Scientist: A leucine on a helix, with nonpolar and charged side chains nearby, marks the site on our target, an Mth938-like domain-containing protein from Streptomyces.

The target sequence is: MTDAAADADADTDARTKGYADGRTDGRTGAAIGGHPDGATASGPPGAAAPESTGRRSPVISRLEWGVMEVEGLPPGKDFVLYPGGGHPWDWAAHGTRHSPGVRPGDVRELIERGATVLVLSLGMDERLRIAPPTLELLRQTGVEAHVRETRAAAALYNSLAAGGRPVGGLFHSTC

The starting minibinder, 79 residues long, is: PSPDVRQALRYLDEREAGTATPQTLRELLALIRRIIARESDPAKVIRIKFSGVIVLRKNYEPEEIAFAIRELKRVLRSL

Modelled complex:
Amino acid sequence: MTDAAADADADTDARTKGYADGRTDGRTGAAIGGHPDGATASGPPGAAAPESTGRRSPVISRLEWGVMEVEGLPPGKDFVLYPGGGHPWDWAAHGTRHSPGVRPGDVRELIERGATVLVLSLGMDERLRIAPPTLELLRQTGVEAHVRETRAAAALYNSLAAGGRPVGGLFHSTC
Amino acid sequence: PSPDVRQALRYLDEREAGTATPQTLRELLALIRRIIARESDPAKVIRIKFSGVIVLRKNYEPEEIAFAIRELKRVLRSL
């Protein structure tokens, strides 16, 4: 049995592509993660390979403090999104709290649903953490993961979804 | 299912029942590596890796391990 968990926290950013502590680029224009306003992401065919799963990640159409609207889902505050759908994020399901943060089970659910790239939000005030065992799990498996404040997370998620990536995400639209 | 998958499922039953040994866990790891090496669907590879790390390490909560065993069995049966 390999035990690579011991020294992960110092190297977490090396494995999470594009992760730079939530402050990365000048794309923080809000709802632009692809495009604003009711953009339904039935993308142009251009480069679409045949769908092996047939499931597209739903686009976030609106995001404000405490209110998130997602294509095909009722409005809510917190969401688990993945290729083919999503549902409200129940923090009790895996014992998730603002600190120590997102649990391995929350992320595993995204993977179970077919995500191969992850976007994890920290809340709009960045009070939500990612628990150390979750960070180590991401490092050990090498899955592409992006960790951002919630508005930036939603923009990145929408860009990935519009590009046809099987993206999953965890979204917390309050603190 | 392949012989590797069948044997991995048997070792996972032992892990769930609390009768796994260090030797059977090493054999389970070897089976998982072979299964991953032959799987072409990257989503399935990632699912197997995620659950496998949790099942084979000792720094996760008991509930997390239990969920990971069930998911690993589920994805292996889908192969």

Colleague: Every structure here, and every gain, loss or lack of change, is computed rather than measured. The binder meets the site mainly through helices 3 and 4. Each variant is compared with its parent, the best design so far.

Scientist: What does Ala43→His + Ile54→Trp do? On binder helix 3, Ala43 grazes target Gly114 and Thr116, while Ile54 rests on target Leu137.

Colleague: Predicted affinity is far lower, and no reliable complex emerges. Either larger side chain could crowd the interface.

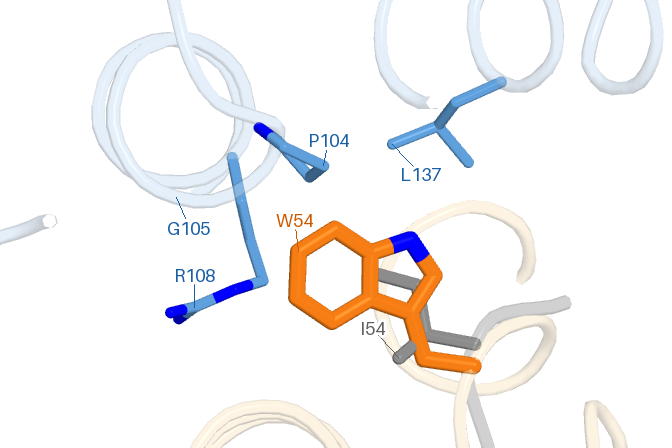
Ile54→Trp overlaid on the parent's pose near Pro104, Gly105, Arg108 and Leu137, with the old side chain gray, the new one orange and target residues blue. Dashes in these pictures mark polar contacts in a single prediction; the text follows the consensus of the predictions, so the two can differ.

Scientist: And Ile46→Met + Leu56→Gln, on the same helix? Ile46 sits against target Ile111, Thr116 and Val143; Leu56 has no lasting target contact.

Colleague: Predicted affinity is essentially unchanged, so the parent stays. The binder shifts, and Met46 keeps Ile111 and Val143 but loses Thr116. Another sizeable nonpolar residue seems acceptable here.

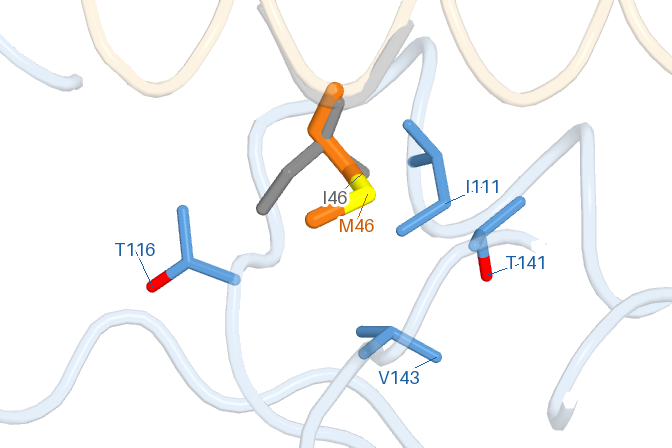
Ile46→Met with target Ile111, Thr116, Thr141 and Val143.

Scientist: How about Arg47→Tyr + Glu64→His? Arg47 lies against target Ile111 and Glu112. Glu64, on helix 4, touches target Pro104 and forms a salt bridge with Arg103.

Colleague: That is a much poorer predicted binder, with no convincing placement. Lost charges or poorly fitting rings might be responsible, but the mutations' effects can't be separated.

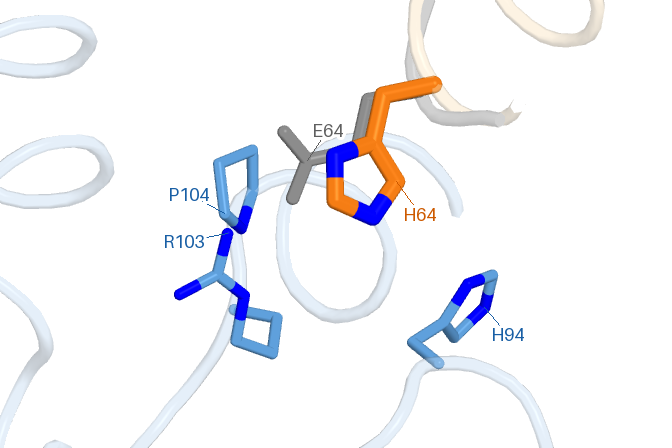
Glu64→His overlaid on the parent's pose, with target His94, Arg103 and Pro104.

Scientist: What about Phe50→Ser + Arg57→Pro, on helix 3? Phe50 nestles among target Val107, Arg108, Ile111, Leu137, Leu138, Thr141 and Val143, and Arg57 hydrogen-bonds to target Gln140.

Colleague: The pair is computed to be strongly unfavorable, leaving the binding mode uncertain. Serine probably leaves a nonpolar hollow empty, while proline gives up the hydrogen-bonding side chain and may distort the helix.

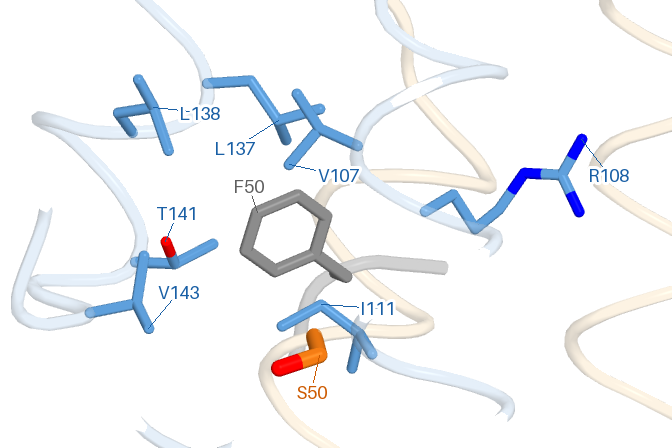
Phe50→Ser overlaid on the parent's pose, with target Val107, Arg108, Ile111, Leu137 and Thr141.

Scientist: Take Val53→Ile + Glu64→Phe. Val53, on helix 3, touches target Leu137 and Gln140; Glu64 pairs with target Arg103 and touches Pro104.

Colleague: Predicted affinity is much higher, and this becomes the parent. Ile53 keeps valine's contacts and adds target Thr141. Phe64 gives up the salt bridge and lies across target Pro104, Gly105, Arg108 and Leu137. As the binder shifts, its Phe50 leaves target Val143 and its loop residue Tyr60 leaves Pro104. Broader nonpolar burial plausibly outweighs those losses, though neither mutation can take sole credit.

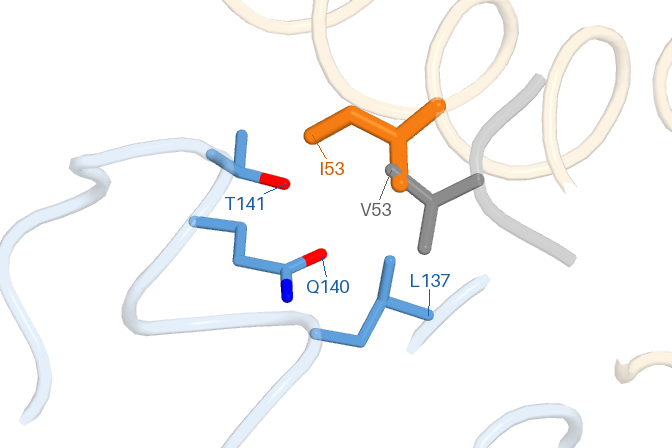
Val53→Ile with target Leu137, Gln140 and Thr141.

Scientist: What happens with Ile46→Ala + Phe50→Val? Ile46 still meets target Ile111, Thr116 and Val143, and Phe50 meets Val107, Arg108, Ile111, Leu137 and Thr141.

Colleague: It is a far poorer predicted binder and can't be placed reliably. Both replacements are nonpolar, but they are probably too short to fill the space.

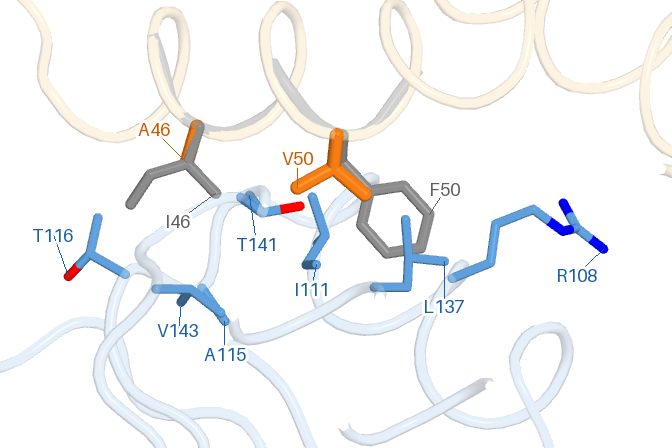
Ile46→Ala + Phe50→Val overlaid on the parent's pose, with target Arg108, Ile111, Thr116, Leu137 and Val143.

Scientist: And Phe50→Asn alone, replacing the ring between target Ile111 and Leu137?

Colleague: Predicted affinity is much lower, with no dependable complex. This isolates position 50, suggesting that a small polar amide can't replace the ring's hydrophobic contact across the target's helices.

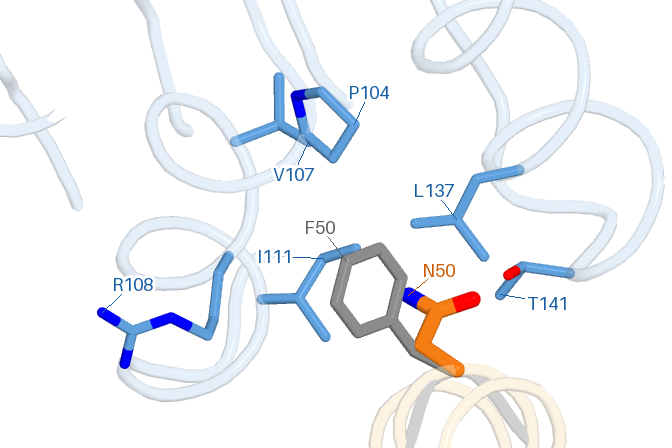
Phe50→Asn overlaid on the parent's pose, with target Val107, Arg108, Ile111, Leu137 and Thr141.

Scientist: How does Glu71→Asp fare? On helix 4, Glu71 touches target Glu112, putting negative charges close together.

Colleague: It is computed to be favorable and is carried forward. Asp71 still touches Glu112, so the contacts don't explain the gain. Perhaps the shorter side chain eases the repulsion.

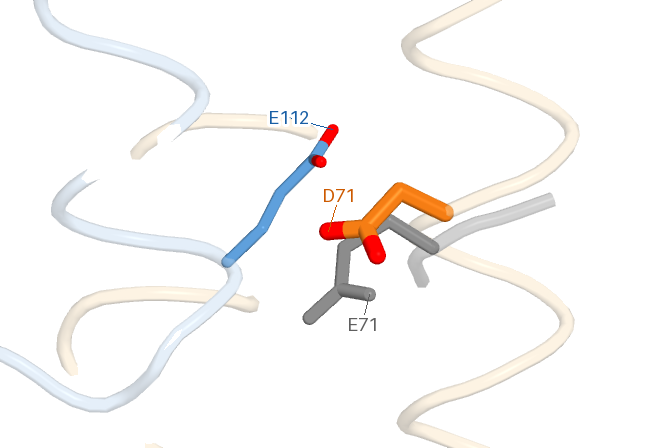
Glu71→Asp with target Glu112.

Scientist: What of Ile54→Ala + Phe67→Gln? Ile54 contacts target Leu137, and Phe67, on helix 4, leans on target Arg108.

Colleague: This is a better predicted binder and the new parent. Ala54 only brushes Leu137, while Gln67 stays against Arg108. Binder Arg47 gains a salt bridge to target Glu112, and binder Tyr60 settles onto Pro104 and Leu137. Meanwhile, Phe50 loses target Thr141 and Phe64 loses Arg108. Trimming bulk may let neighboring residues sit better, but either mutation could be responsible.

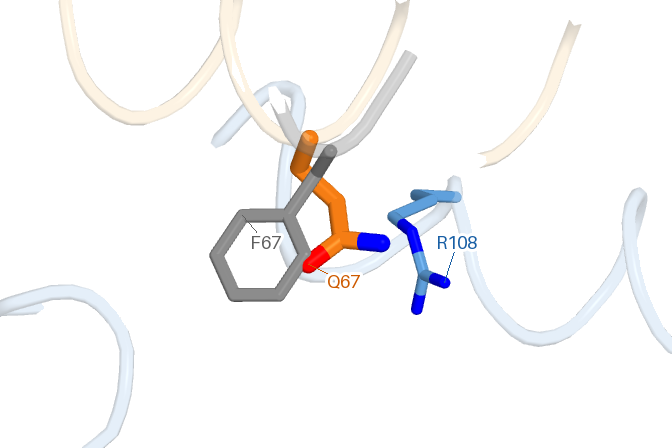
Phe67→Gln with target Arg108.

Scientist: And Asp71→Glu? In this parent, Asp71 forms a salt bridge with target Arg108 while still touching Glu112.

Colleague: Predicted affinity is far lower. The binder moves, and Glu71 merely grazes target Arg139. The bridge to Arg108 disappears, as does binder Arg47's bridge to Glu112, although binder Arg74 escapes the like charge of Arg108. One extra methylene apparently upsets this network of charges.

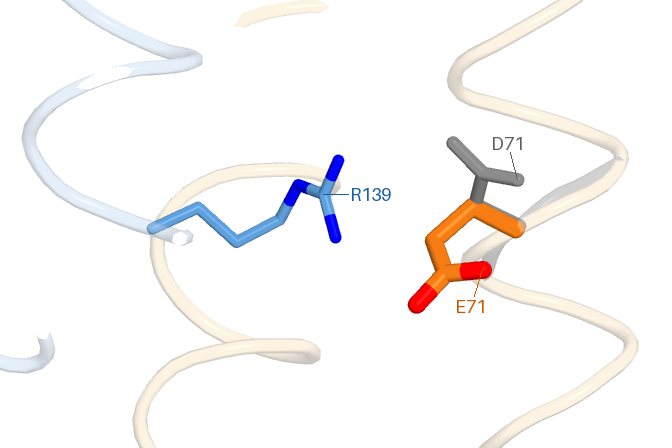
Asp71→Glu near target Arg139, with the parent overlaid on the new pose.

Scientist: What does Gln67→Ser do, given that Gln67 lies along target Arg108?

Colleague: It is computed to be highly unfavorable, and no trustworthy arrangement appears. Serine may lack the reach to Arg108 that both glutamine and phenylalanine have.

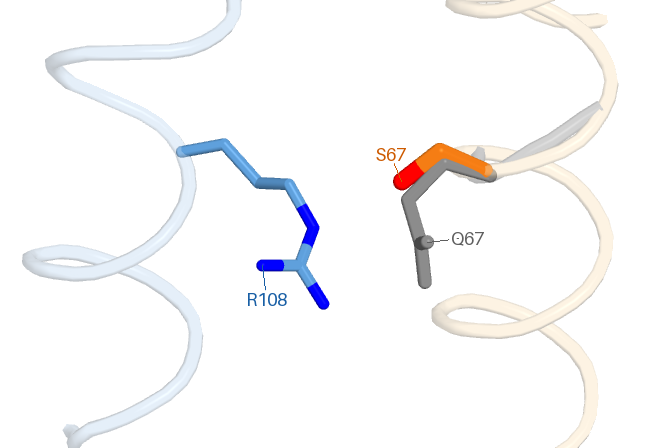
Gln67→Ser overlaid on the parent's pose, with target Arg108.

Scientist: How about Ala43→Gln? Ala43 now sits against target Gly114.

Colleague: That gives a much poorer predicted binder with no clear placement. The close approach to the target's backbone probably leaves little room, which also fits the earlier histidine variant.

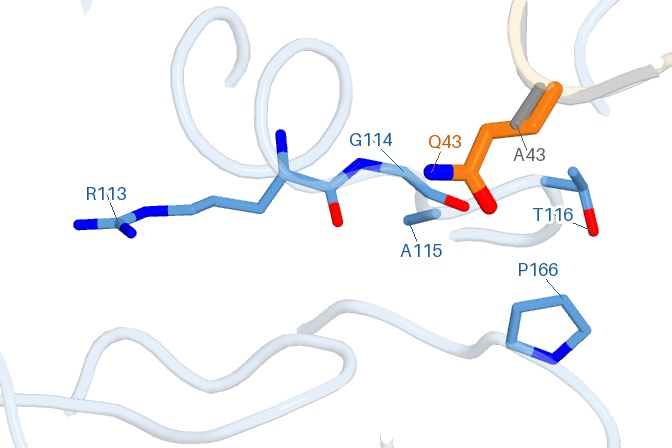
Ala43→Gln overlaid on the parent's pose, with target Arg113, Gly114, Ala115, Thr116 and Pro166.

Scientist: And Arg74→Lys? On helix 4, Arg74 forms a salt bridge with target Glu112 but also lies near positively charged Arg108.

Colleague: Predicted affinity stays about level, and the parent is kept. The binder shifts, leaving Lys74 without a consistent target contact. Losing an attraction and a repulsion together may roughly cancel out.

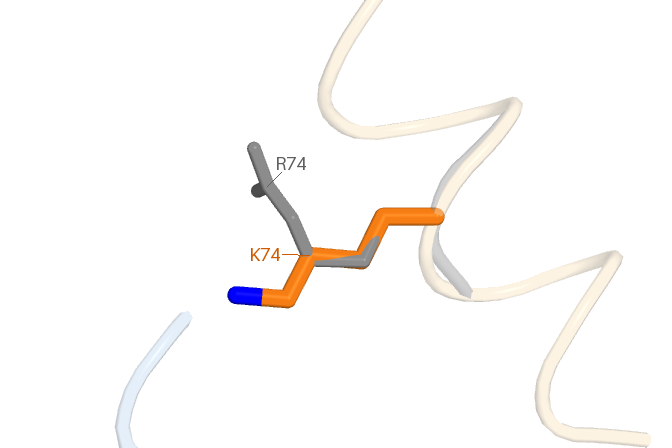
Arg74→Lys, with the parent overlaid on the new pose and no target residue close enough to draw.

Scientist: What about Ile46→Arg + Ala54→Thr? Ile46 covers target Ile111, Thr116 and Val143, and Ala54 just reaches Leu137.

Colleague: Predicted affinity is much lower, without a credible complex. Arginine would bring charge onto a largely nonpolar patch, and branched threonine might restore unwanted bulk; their shares are unknown.

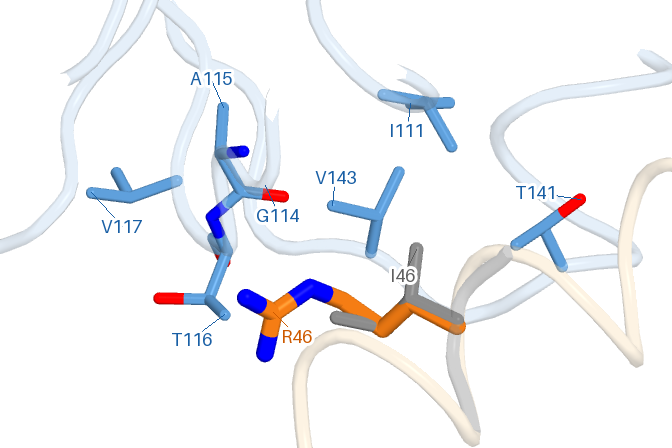
Ile46→Arg overlaid on the parent's pose, with target Ile111, Gly114, Thr116 and Val143.

Scientist: And Ile46→Ser + Arg47→Asp? Ile46 occupies that same patch, while Arg47 touches target Ile111 and pairs with Glu112.

Colleague: Together they are computed to be very unfavorable, and the binder's position is unresolved. Serine likely sacrifices nonpolar contact, and aspartate may turn attraction to Glu112 into repulsion.

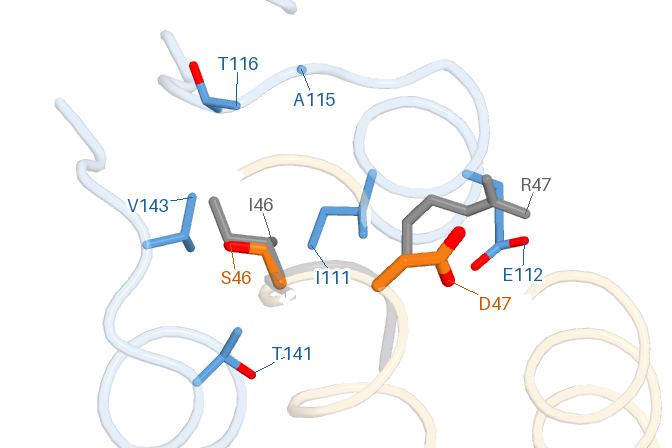
Ile46→Ser + Arg47→Asp overlaid on the parent's pose, with target Ile111, Glu112, Thr116 and Val143.

Scientist: Which design comes out best overall?

Colleague: The one carrying Val53→Ile + Ile54→Ala + Glu64→Phe + Phe67→Gln + Glu71→Asp. Its predicted affinity is far higher than the starting design's, and its interface is modelled with confidence.

Its sequence is: PSPDVRQALRYLDEREAGTATPQTLRELLALIRRIIARESDPAKVIRIKFSGIAVLRKNYEPEFIAQAIRDLKRVLRSL

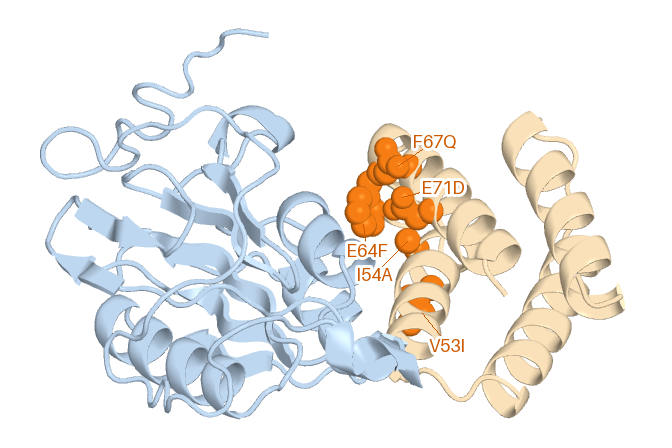
The final complex, with the target pale blue, the binder pale orange and side chains that differ from the start as orange spheres.

Scientist: So what does this target want from a binder?

Colleague: The predictions favor a nonpolar core, with binder Phe50 spanning target Ile111 and Leu137, and isoleucine or methionine at binder position 46 against target Ile111 and Val143. Binder Ile53 and Phe64, supported only as a pair, extend that core toward target Thr141 and Pro104. Small alanine suits position 43, facing target Gly114. Binder Ala54 and Gln67 are favored together, with glutamine long enough to reach target Arg108.

At the charged edge, the favored design pairs binder Asp71 with target Arg108 and binder Arg47 with target Glu112, while position 74 tolerates arginine or lysine. It also retains binder Arg57's hydrogen bond to target Gln140.

The predictions argue against smaller residues at binder position 50, bulk at 43, serine at 67 and glutamate at 71. Small or charged residues at 46 and an acid at 47 also look unfavorable, though that evidence comes only from combined mutations.